# Editing a nanobody against a putative Trypanosoma ADP-ribosylation factor-like protein

Target sequence, possibly one domain of the protein: MGNLVARLRELFSSERKLEMCLVGLENSGKTTLLNVLSVGHPIETFPTVGLNVKMVRKQGVQLKVWDLGGQERFRSEWGRYTQGCDCIIYCVDSSDFQRTELAKRELHKLLEDKALHGLPMLVCLNKIDLEPHMSKEECVEFLNLQVLRDNPWLVIPISALRQININEVVDWLVKNSHS

Starting nanobody, numbered sequentially along the chain: QVQLQESGGGLVQAGGSLRLSCAASGGTSSINPMAWFRQAPGKAREFAAGISWSGGITDYEDSVKGRFTISRDNAKNTMYLQMNSLKPEDTAVYYCAASDLDGGPALRGEEYADYWGKGTQVTVSS

Predicted complex (target, then binder):
Amino acid sequence: MGNLVARLRELFSSERKLEMCLVGLENSGKTTLLNVLSVGHPIETFPTVGLNVKMVRKQGVQLKVWDLGGQERFRSEWGRYTQGCDCIIYCVDSSDFQRTELAKRELHKLLEDKALHGLPMLVCLNKIDLEPHMSKEECVEFLNLQVLRDNPWLVIPISALRQININEVVDWLVKNSHS
Amino acid sequence: QVQLQESGGGLVQAGGSLRLSCAASGGTSSINPMAWFRQAPGKAREFAAGISWSGGITDYEDSVKGRFTISRDNAKNTMYLQMNSLKPEDTAVYYCAASDLDGGPALRGEEYADYWGKGTQVTVSS
Repeated sequence: MGNLVARLRELFSSERKLEMCLVGLENSGKTTLLNVLSVGHPIETFPTVGLNVKMVRKQGVQLKVWDLGGQERFRSEWGRYTQGCDCIIYCVDSSDFQRTELAKRELHKLLEDKALHGLPMLVCLNKIDLEPHMSKEECVEFLNLQVLRDNPWLVIPISALRQININEVVDWLVKNSHS
Repeated sequence: QVQLQESGGGLVQAGGSLRLSCAASGGTSSINPMAWFRQAPGKAREFAAGISWSGGITDYEDSVKGRFTISRDNAKNTMYLQMNSLKPEDTAVYYCAASDLDGGPALRGEEYADYWGKGTQVTVSS
């Protein structure tokens, strides 16, 4: 736990630059994860037509969060927030077996955005504190991740609520930041 | 710290076969996507073949397609490269590489390789 706070302070140091997009279906736990990552930094909400963006900004680091699976006519608004991103976190509720097909479709649609081409992607398989929940292997199959050839990707099973494996998420963010 | 050790290199006549092995050790997690790269004398190191962590997806450089087969045995933490119909142009040091990623261009991209073996020499005489 002390290591997590120190790692987060390293990420938000003045020497680091990172723009991160944190996305997923509603109720995937994105806001809980953002709160854990934002330690001591204000979270701003930006009202937009059909899209609610939450943001943490500190010096060269910006974390942006929004829900997928809303009304499709508002997908053109994504371009305002995907431009300039350095990496993607896709948050998945590991206990939600009913929406796996929707989560797959939304992810593959998201990755059609040219601004995201080639960017590193972390799949946060969240809520592993619940039973039953998906394994990492099931997540790869359900989301059809092995066909993704253009984006480097990694799956980390986590619990944002219980702060399980959050150090691995922060290590990934540091690795993908610019100093 | 993950360590990779190649074996199976050597001298072979054109048209012959060799099987390379790459044993992984020292890690705390499963070995992710792995690949073989090769460096011919006086040339840059280049991708030869890659395999996903599950073994379900393989990829090959065009000049080796149909002659080389990559495989893995995750119970032994070992990747293999079966090289058939060898040509003098296949002469190179062959390197095993592995990535901390689970997928994407990590199969082909040298920049995504987090761990490298020391290499094993393959020499194909005419």

Every structure here is computed, and every verdict on binding comes from a prediction, not a measurement.

## Glycine 103 to phenylalanine, leucine 107 to alanine

These two edits in the binder's CDR3 loop bring a large predicted loss against the starting design, the first parent. Gly103 forms a backbone hydrogen bond with the target's strand residue Trp153, while Leu107 has no lasting contact. The mutant has no reliable pose. A bulky ring may disturb the backbone pairing, but either edit could be responsible.

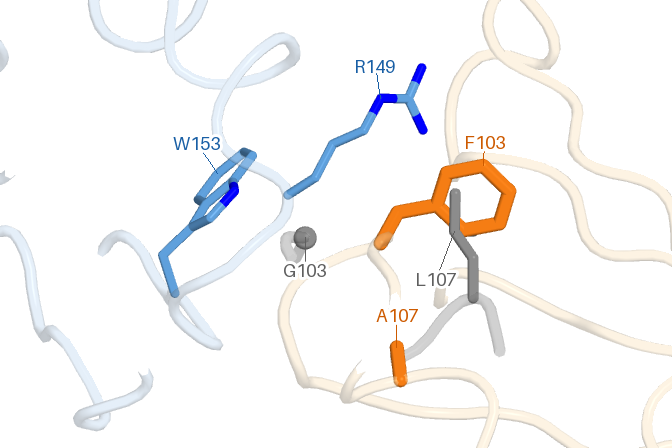
Glycine 103 to phenylalanine and leucine 107 to alanine on the parent's pose near target Arg149 and Trp153, with old side chains gray, new ones orange and target residues blue. Dashes in these pictures mark polar contacts in a single prediction; a bond that most other predictions lack is treated as absent in the text.

## Serine 54 to aspartate, aspartate 102 to glycine

The predicted loss is large. In the parent, Ser54 of CDR2 hydrogen-bonds to the target's Gln146. Asp102 of CDR3 forms a salt bridge with target Lys136, pairs backbones with Trp153, packs against Trp153 and Leu154, and hydrogen-bonds to the Val155 backbone. Removing such a well-connected side chain is the likelier cause, though the mutant gives no dependable pose to inspect.

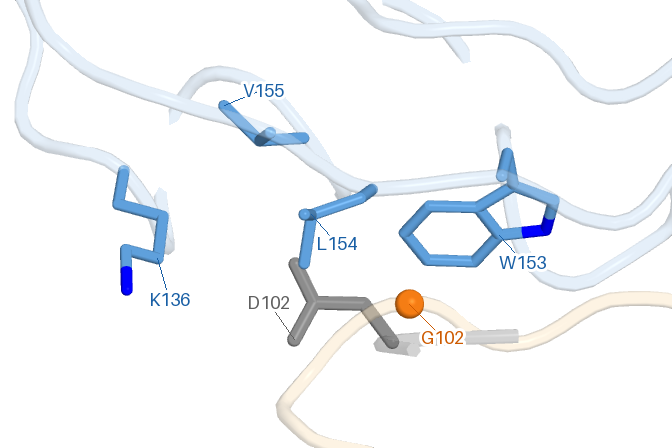
Aspartate 102 to glycine, with target Lys136, Trp153, Leu154 and Val155.

## Serine 54 to asparagine, leucine 101 to isoleucine

Although both edits are conservative, the mutant suffers a large predicted loss and cannot be placed with confidence. Asparagine might not reproduce Ser54's hydrogen bond to target Gln146. Isoleucine branches closer to the backbone than Leu101 of CDR3 and might sit poorly against target Pro152.

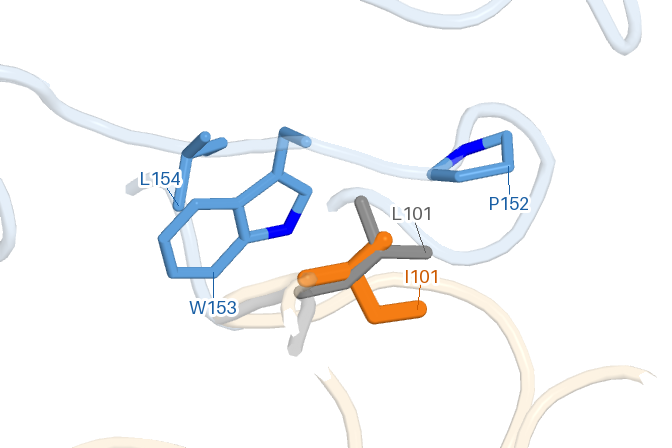
Leucine 101 to isoleucine, with target Pro152, Trp153 and Leu154.

## Glycine 103 to aspartate

On its own, this edit causes a large predicted loss, and no convincing pose remains. The parent's glycine pairs with the backbone of target Trp153. A carboxylate here may be repelled by nearby backbone oxygens, or be costly to strip of water.

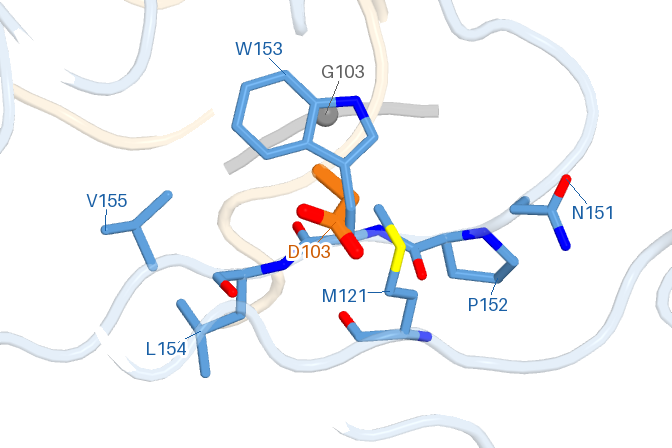
Aspartate replacing glycine 103 on the parent's pose, with target Met121 and Asn151 through Val155.

## Proline 33 to alanine, aspartate 100 to isoleucine

This pair yields a predicted gain and becomes the parent. Position 33 in CDR1 makes no stable target contact with either side chain. In CDR3, Asp100 grazes target Leu154, and Ile100 grazes both Leu154 and Lys175.

The binder's Asn32 gains a hydrogen bond to target Lys136, but three contacts disappear: Trp53 with target Val140, Ser54 with Gln146, and Leu101 with Pro152. This exchange does not readily explain the gain.

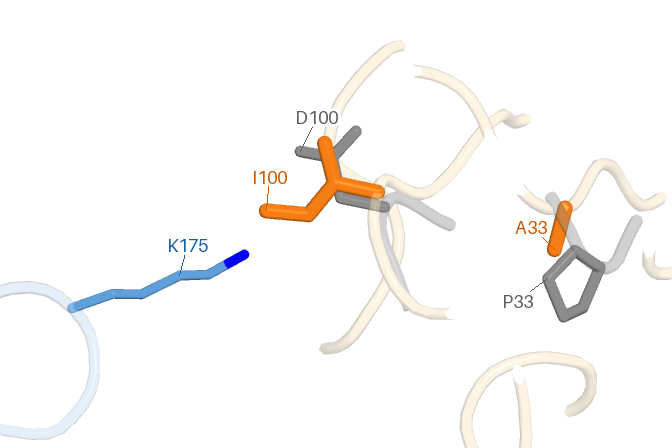
Aspartate 100 to isoleucine and proline 33 to alanine, with target Lys175.

## Isoleucine 100 to threonine, aspartate 102 to serine, glycine 103 to aspartate

A large predicted loss follows, with no trustworthy pose. Ile100 has only glancing contacts to give up, but serine cannot replace Asp102's salt bridge with target Lys136. Aspartate at 103 has also already proved harmful alone, so there is more than one plausible cause.

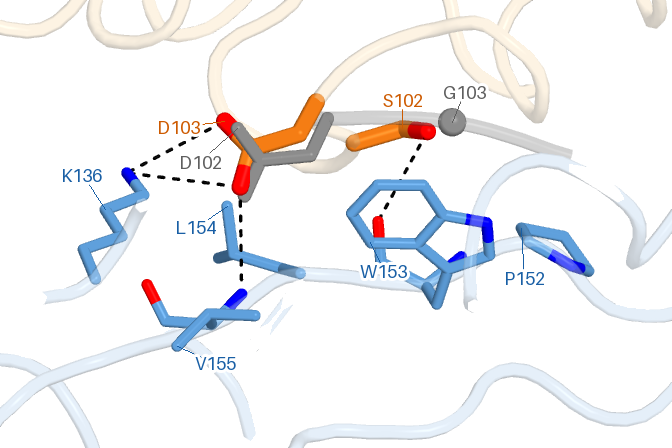
Aspartate 102 to serine and glycine 103 to aspartate, with target Lys136 and Pro152 through Val155.

## Glycine 104 to proline

The result is a predicted gain, and the proline is carried forward. Gly104 in CDR3 only brushes the target's Leu148, Arg149 and Asn151 through Trp153, whereas Pro104 packs against Leu148.

The pose shifts, bringing the binder's Leu101 against target Pro120, Pro152 and Trp153. Asn32 and Asp102 lose their bonds to Lys136, and Asp102 leaves Leu154. Proline restricts the backbone, so it may hold the loop in a shape whose nonpolar packing outweighs those losses.

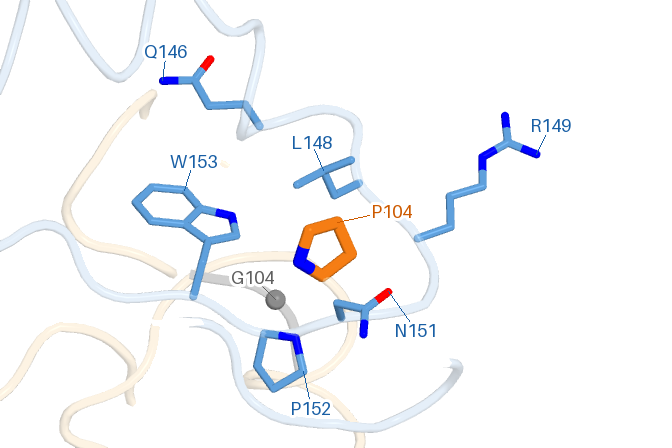
Glycine 104 to proline, with target Gln146, Leu148, Arg149 and Asn151 through Trp153.

## Leucine 101 to tyrosine, glycine 103 to asparagine, proline 105 to glutamate

Together these CDR3 edits produce a predicted gain, and all three enter the parent. Tyr101 keeps leucine's contacts, adds packing against target Leu154 and Trp172, and hydrogen-bonds to the helix residues Trp172 and Asn176. A ring tipped with a hydroxyl seems well suited to this nonpolar patch with a polar edge.

Gly103 by now only skims Trp153. Asn103 packs against Pro152 and Trp153 and hydrogen-bonds to the target backbone at Leu148, Asn151 and Trp153. Unlike aspartate, its neutral amide can donate hydrogen bonds. Glu105 trades proline's packing along target Arg149 through Pro152 for packing and a salt bridge with Arg149.

The pose moves again: binder Ala106 meets Pro152, and Tyr112 loses a hydrogen bond to the backbone of target Gly118. No single edit can take the credit.

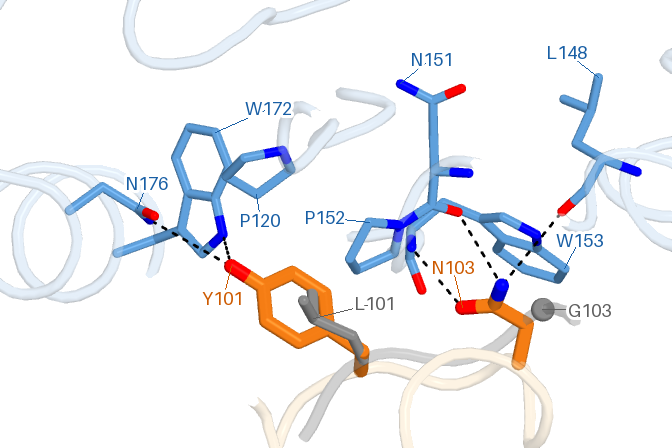
Leucine 101 to tyrosine and glycine 103 to asparagine, with target Pro120, Leu148, Asn151 through Trp153, Trp172 and Asn176.

## Tyrosine 101 to serine

This single edit leads to a large predicted loss and leaves the pose unresolved. Serine keeps a hydroxyl but is probably too short to reach target Trp172 and Asn176, and it has no ring to cover Pro120, Pro152, Trp153 and Leu154.

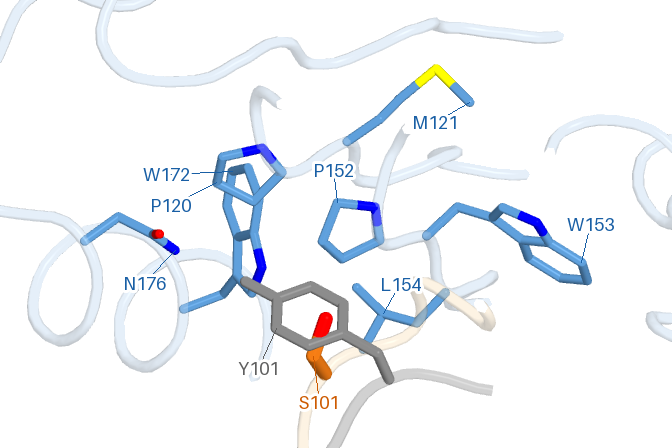
Serine replacing tyrosine 101 on the parent's pose, with target Pro120, Met121, Pro152 through Leu154, Trp172 and Asn176.

## Isoleucine 100 to threonine, tyrosine 101 to asparagine

The mutant shows a large predicted loss and has no credible pose. Ile100 packs against target Lys175 in this parent, and threonine offers less nonpolar surface. Given the serine result at 101, losing the tyrosine ring is probably the greater cost.

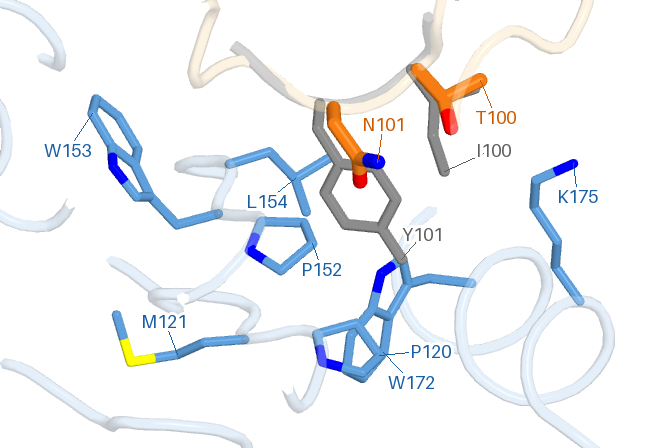
Tyrosine 101 to asparagine and isoleucine 100 to threonine on the parent's pose, with target Pro120, Met121, Pro152 through Leu154, Trp172 and Lys175.

## Alanine 106 to glycine, tyrosine 112 to tryptophan

For these CDR3 edits, the prediction is a large loss. Both parent residues rest on target Pro152. Gly106 hardly reaches it, while Trp112 keeps the contact and adds Pro120. Glycine may loosen the loop, or the larger ring may fit awkwardly. Either way, an extra contact does not guarantee a better design.

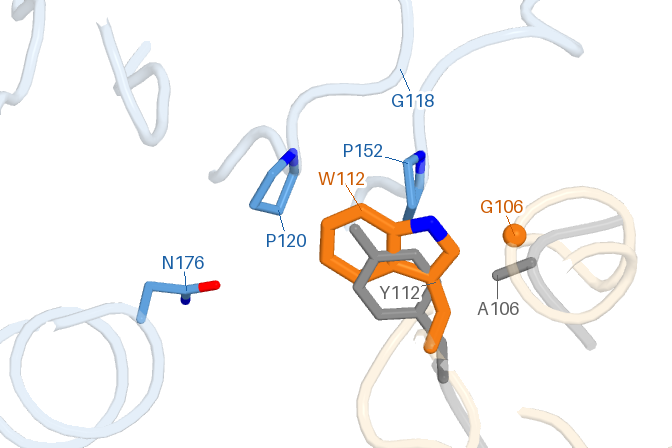
Tyrosine 112 to tryptophan and alanine 106 to glycine, with target Gly118, Pro120, Pro152 and Asn176.

## Tyrosine 101 to asparagine, glutamate 105 to isoleucine

This combination incurs a large predicted loss. Asn101 still packs against target Pro152 and Trp153 and hydrogen-bonds to Trp172, but loses tyrosine's other contacts. Ile105 lies against Arg149 without a salt bridge.

Elsewhere, binder Asn32 gains packing on Leu154, but Asn103 loses its bond to the Leu148 backbone and Asp114 its salt bridge with Lys175. A small polar residue again appears to be a poor substitute for the ring.

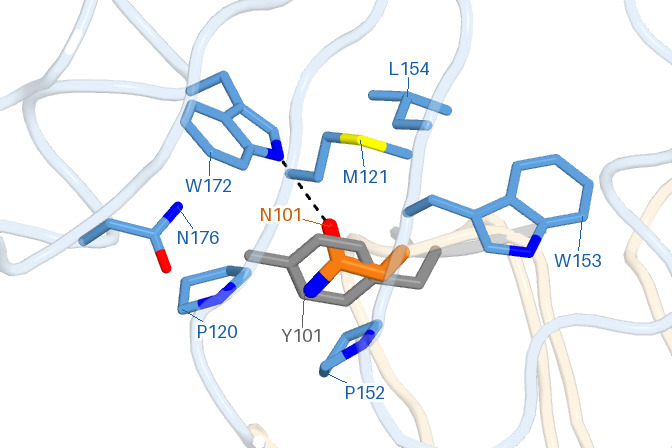
Tyrosine 101 to asparagine, with target Pro120, Met121, Pro152 through Leu154, Trp172 and Asn176.

## Aspartate 102 to glycine

Made alone, the edit gives a large predicted loss. Glycine preserves the backbone hydrogen bond with target Trp153 but no longer packs against it, and neighboring Tyr101 loses its packing on Trp172. Asp102 has no salt bridge in this parent, which suggests that it also matters for holding the loop in position.

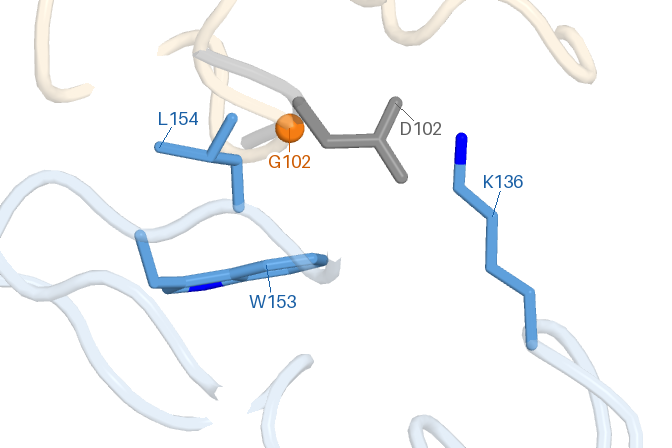
Aspartate 102 to glycine, with target Lys136, Trp153 and Leu154.

## Isoleucine 100 to proline, glutamate 105 to serine

A predicted gain makes this mutant the parent. Pro100 only brushes target Leu154 and Lys175, giving up isoleucine's packing on the lysine. Ser105 stays against Arg149 without a salt bridge, and Asp59 of the binder's CDR2 now forms one instead. Binder Arg108 also comes near Arg149, a potentially repulsive pairing. The new salt bridge or a stiffer loop may account for the gain, but the edits cannot be separated.

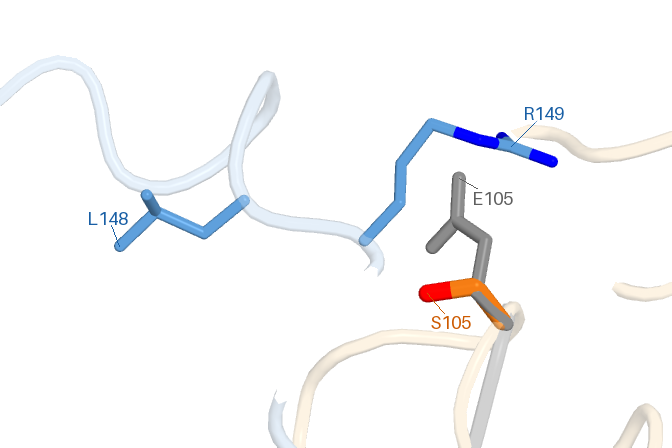
Glutamate 105 to serine, with target Leu148 and Arg149.

## Asparagine 103 to glycine, tyrosine 112 to aspartate

Here the predicted loss is large. Gly103 lacks asparagine's hydrogen bonds to the backbone of target Asn151 and Trp153, along with its packing, and Asp112 scarcely touches Pro152. The pose shifts, and binder Pro104 gains packing on Leu148 and Arg149. However, Asp59 loses its salt bridge with Arg149, and Asp102 loses the Lys136 salt bridge and Leu154 packing it has in this parent. Weakening two contacts around Pro152 probably unsettles the wider interface.

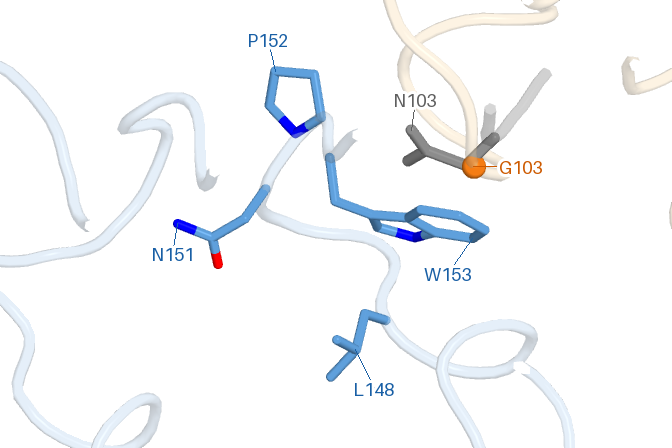
Asparagine 103 to glycine, with target Leu148 and Asn151 through Trp153.

## Serine 54 to lysine, tyrosine 112 to glycine

The mutant registers a predicted loss. Neither serine nor lysine at 54 holds a target contact, while Gly112 gives up tyrosine's packing on target Pro152. The missing ring is the likelier explanation, although the added charge may contribute.

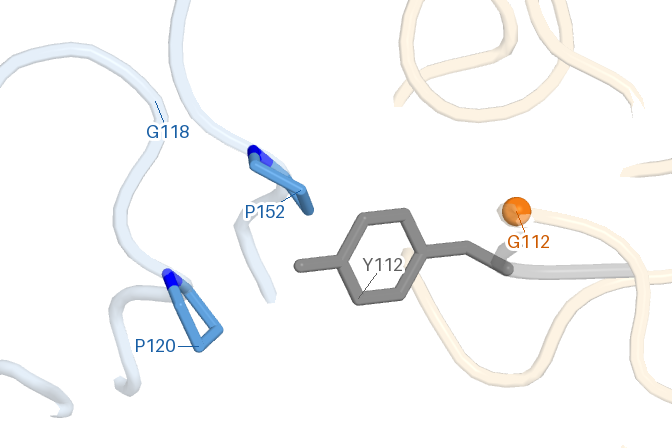
Tyrosine 112 to glycine, with target Gly118, Pro120 and Pro152.

## The resulting design and what the target asks for

The best design is the mutant that introduces Pro100 and Ser105, and it also carries Ala33, Tyr101, Asn103 and Pro104. It shows a large predicted gain over the start, with a confidently modelled interface.

Final sequence: QVQLQESGGGLVQAGGSLRLSCAASGGTSSINAMAWFRQAPGKAREFAAGISWSGGITDYEDSVKGRFTISRDNAKNTMYLQMNSLKPEDTAVYYCAASPYDNPSALRGEEYADYWGKGTQVTVSS

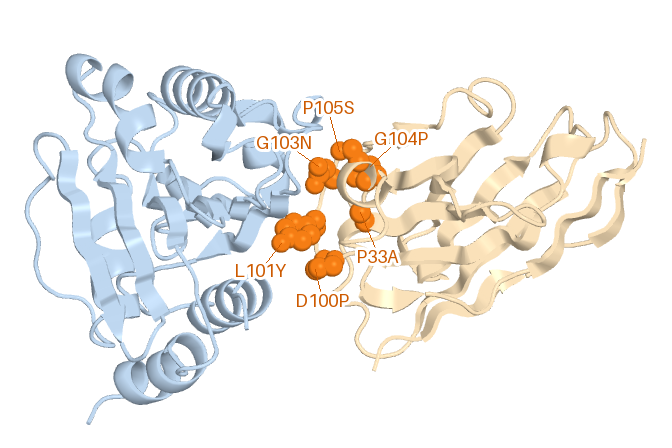
The whole final complex, with the target pale blue, the binder pale orange and side chains that differ from the start as orange spheres.

The predictions favor a CDR3 laid against the target's Pro152 through Val155, with binder positions 101 to 103 carrying the interface. Position 101 needs a large ring with a polar tip, as tyrosine provides, to span Pro120, the strand, Trp172 and Asn176. Position 102 favors aspartate, which pairs with the strand and can reach Lys136. At 103, a neutral amide suits the target's backbone, though asparagine is never tested alone.

Around this core, the predictions favor proline at 104 and keeping Ala106 and Tyr112 against target Pro152. Binder Ile57 packs against Gln146 and Trp153, while Asp59 and Asp114 supply acidic partners for Arg149 and Lys175, although none of these three is edited. The clearest things to avoid are a small polar residue at 101, glycine at 102 and aspartate at 103. Every mutant that replaces Tyr112 also shows a predicted loss, though always alongside a second edit.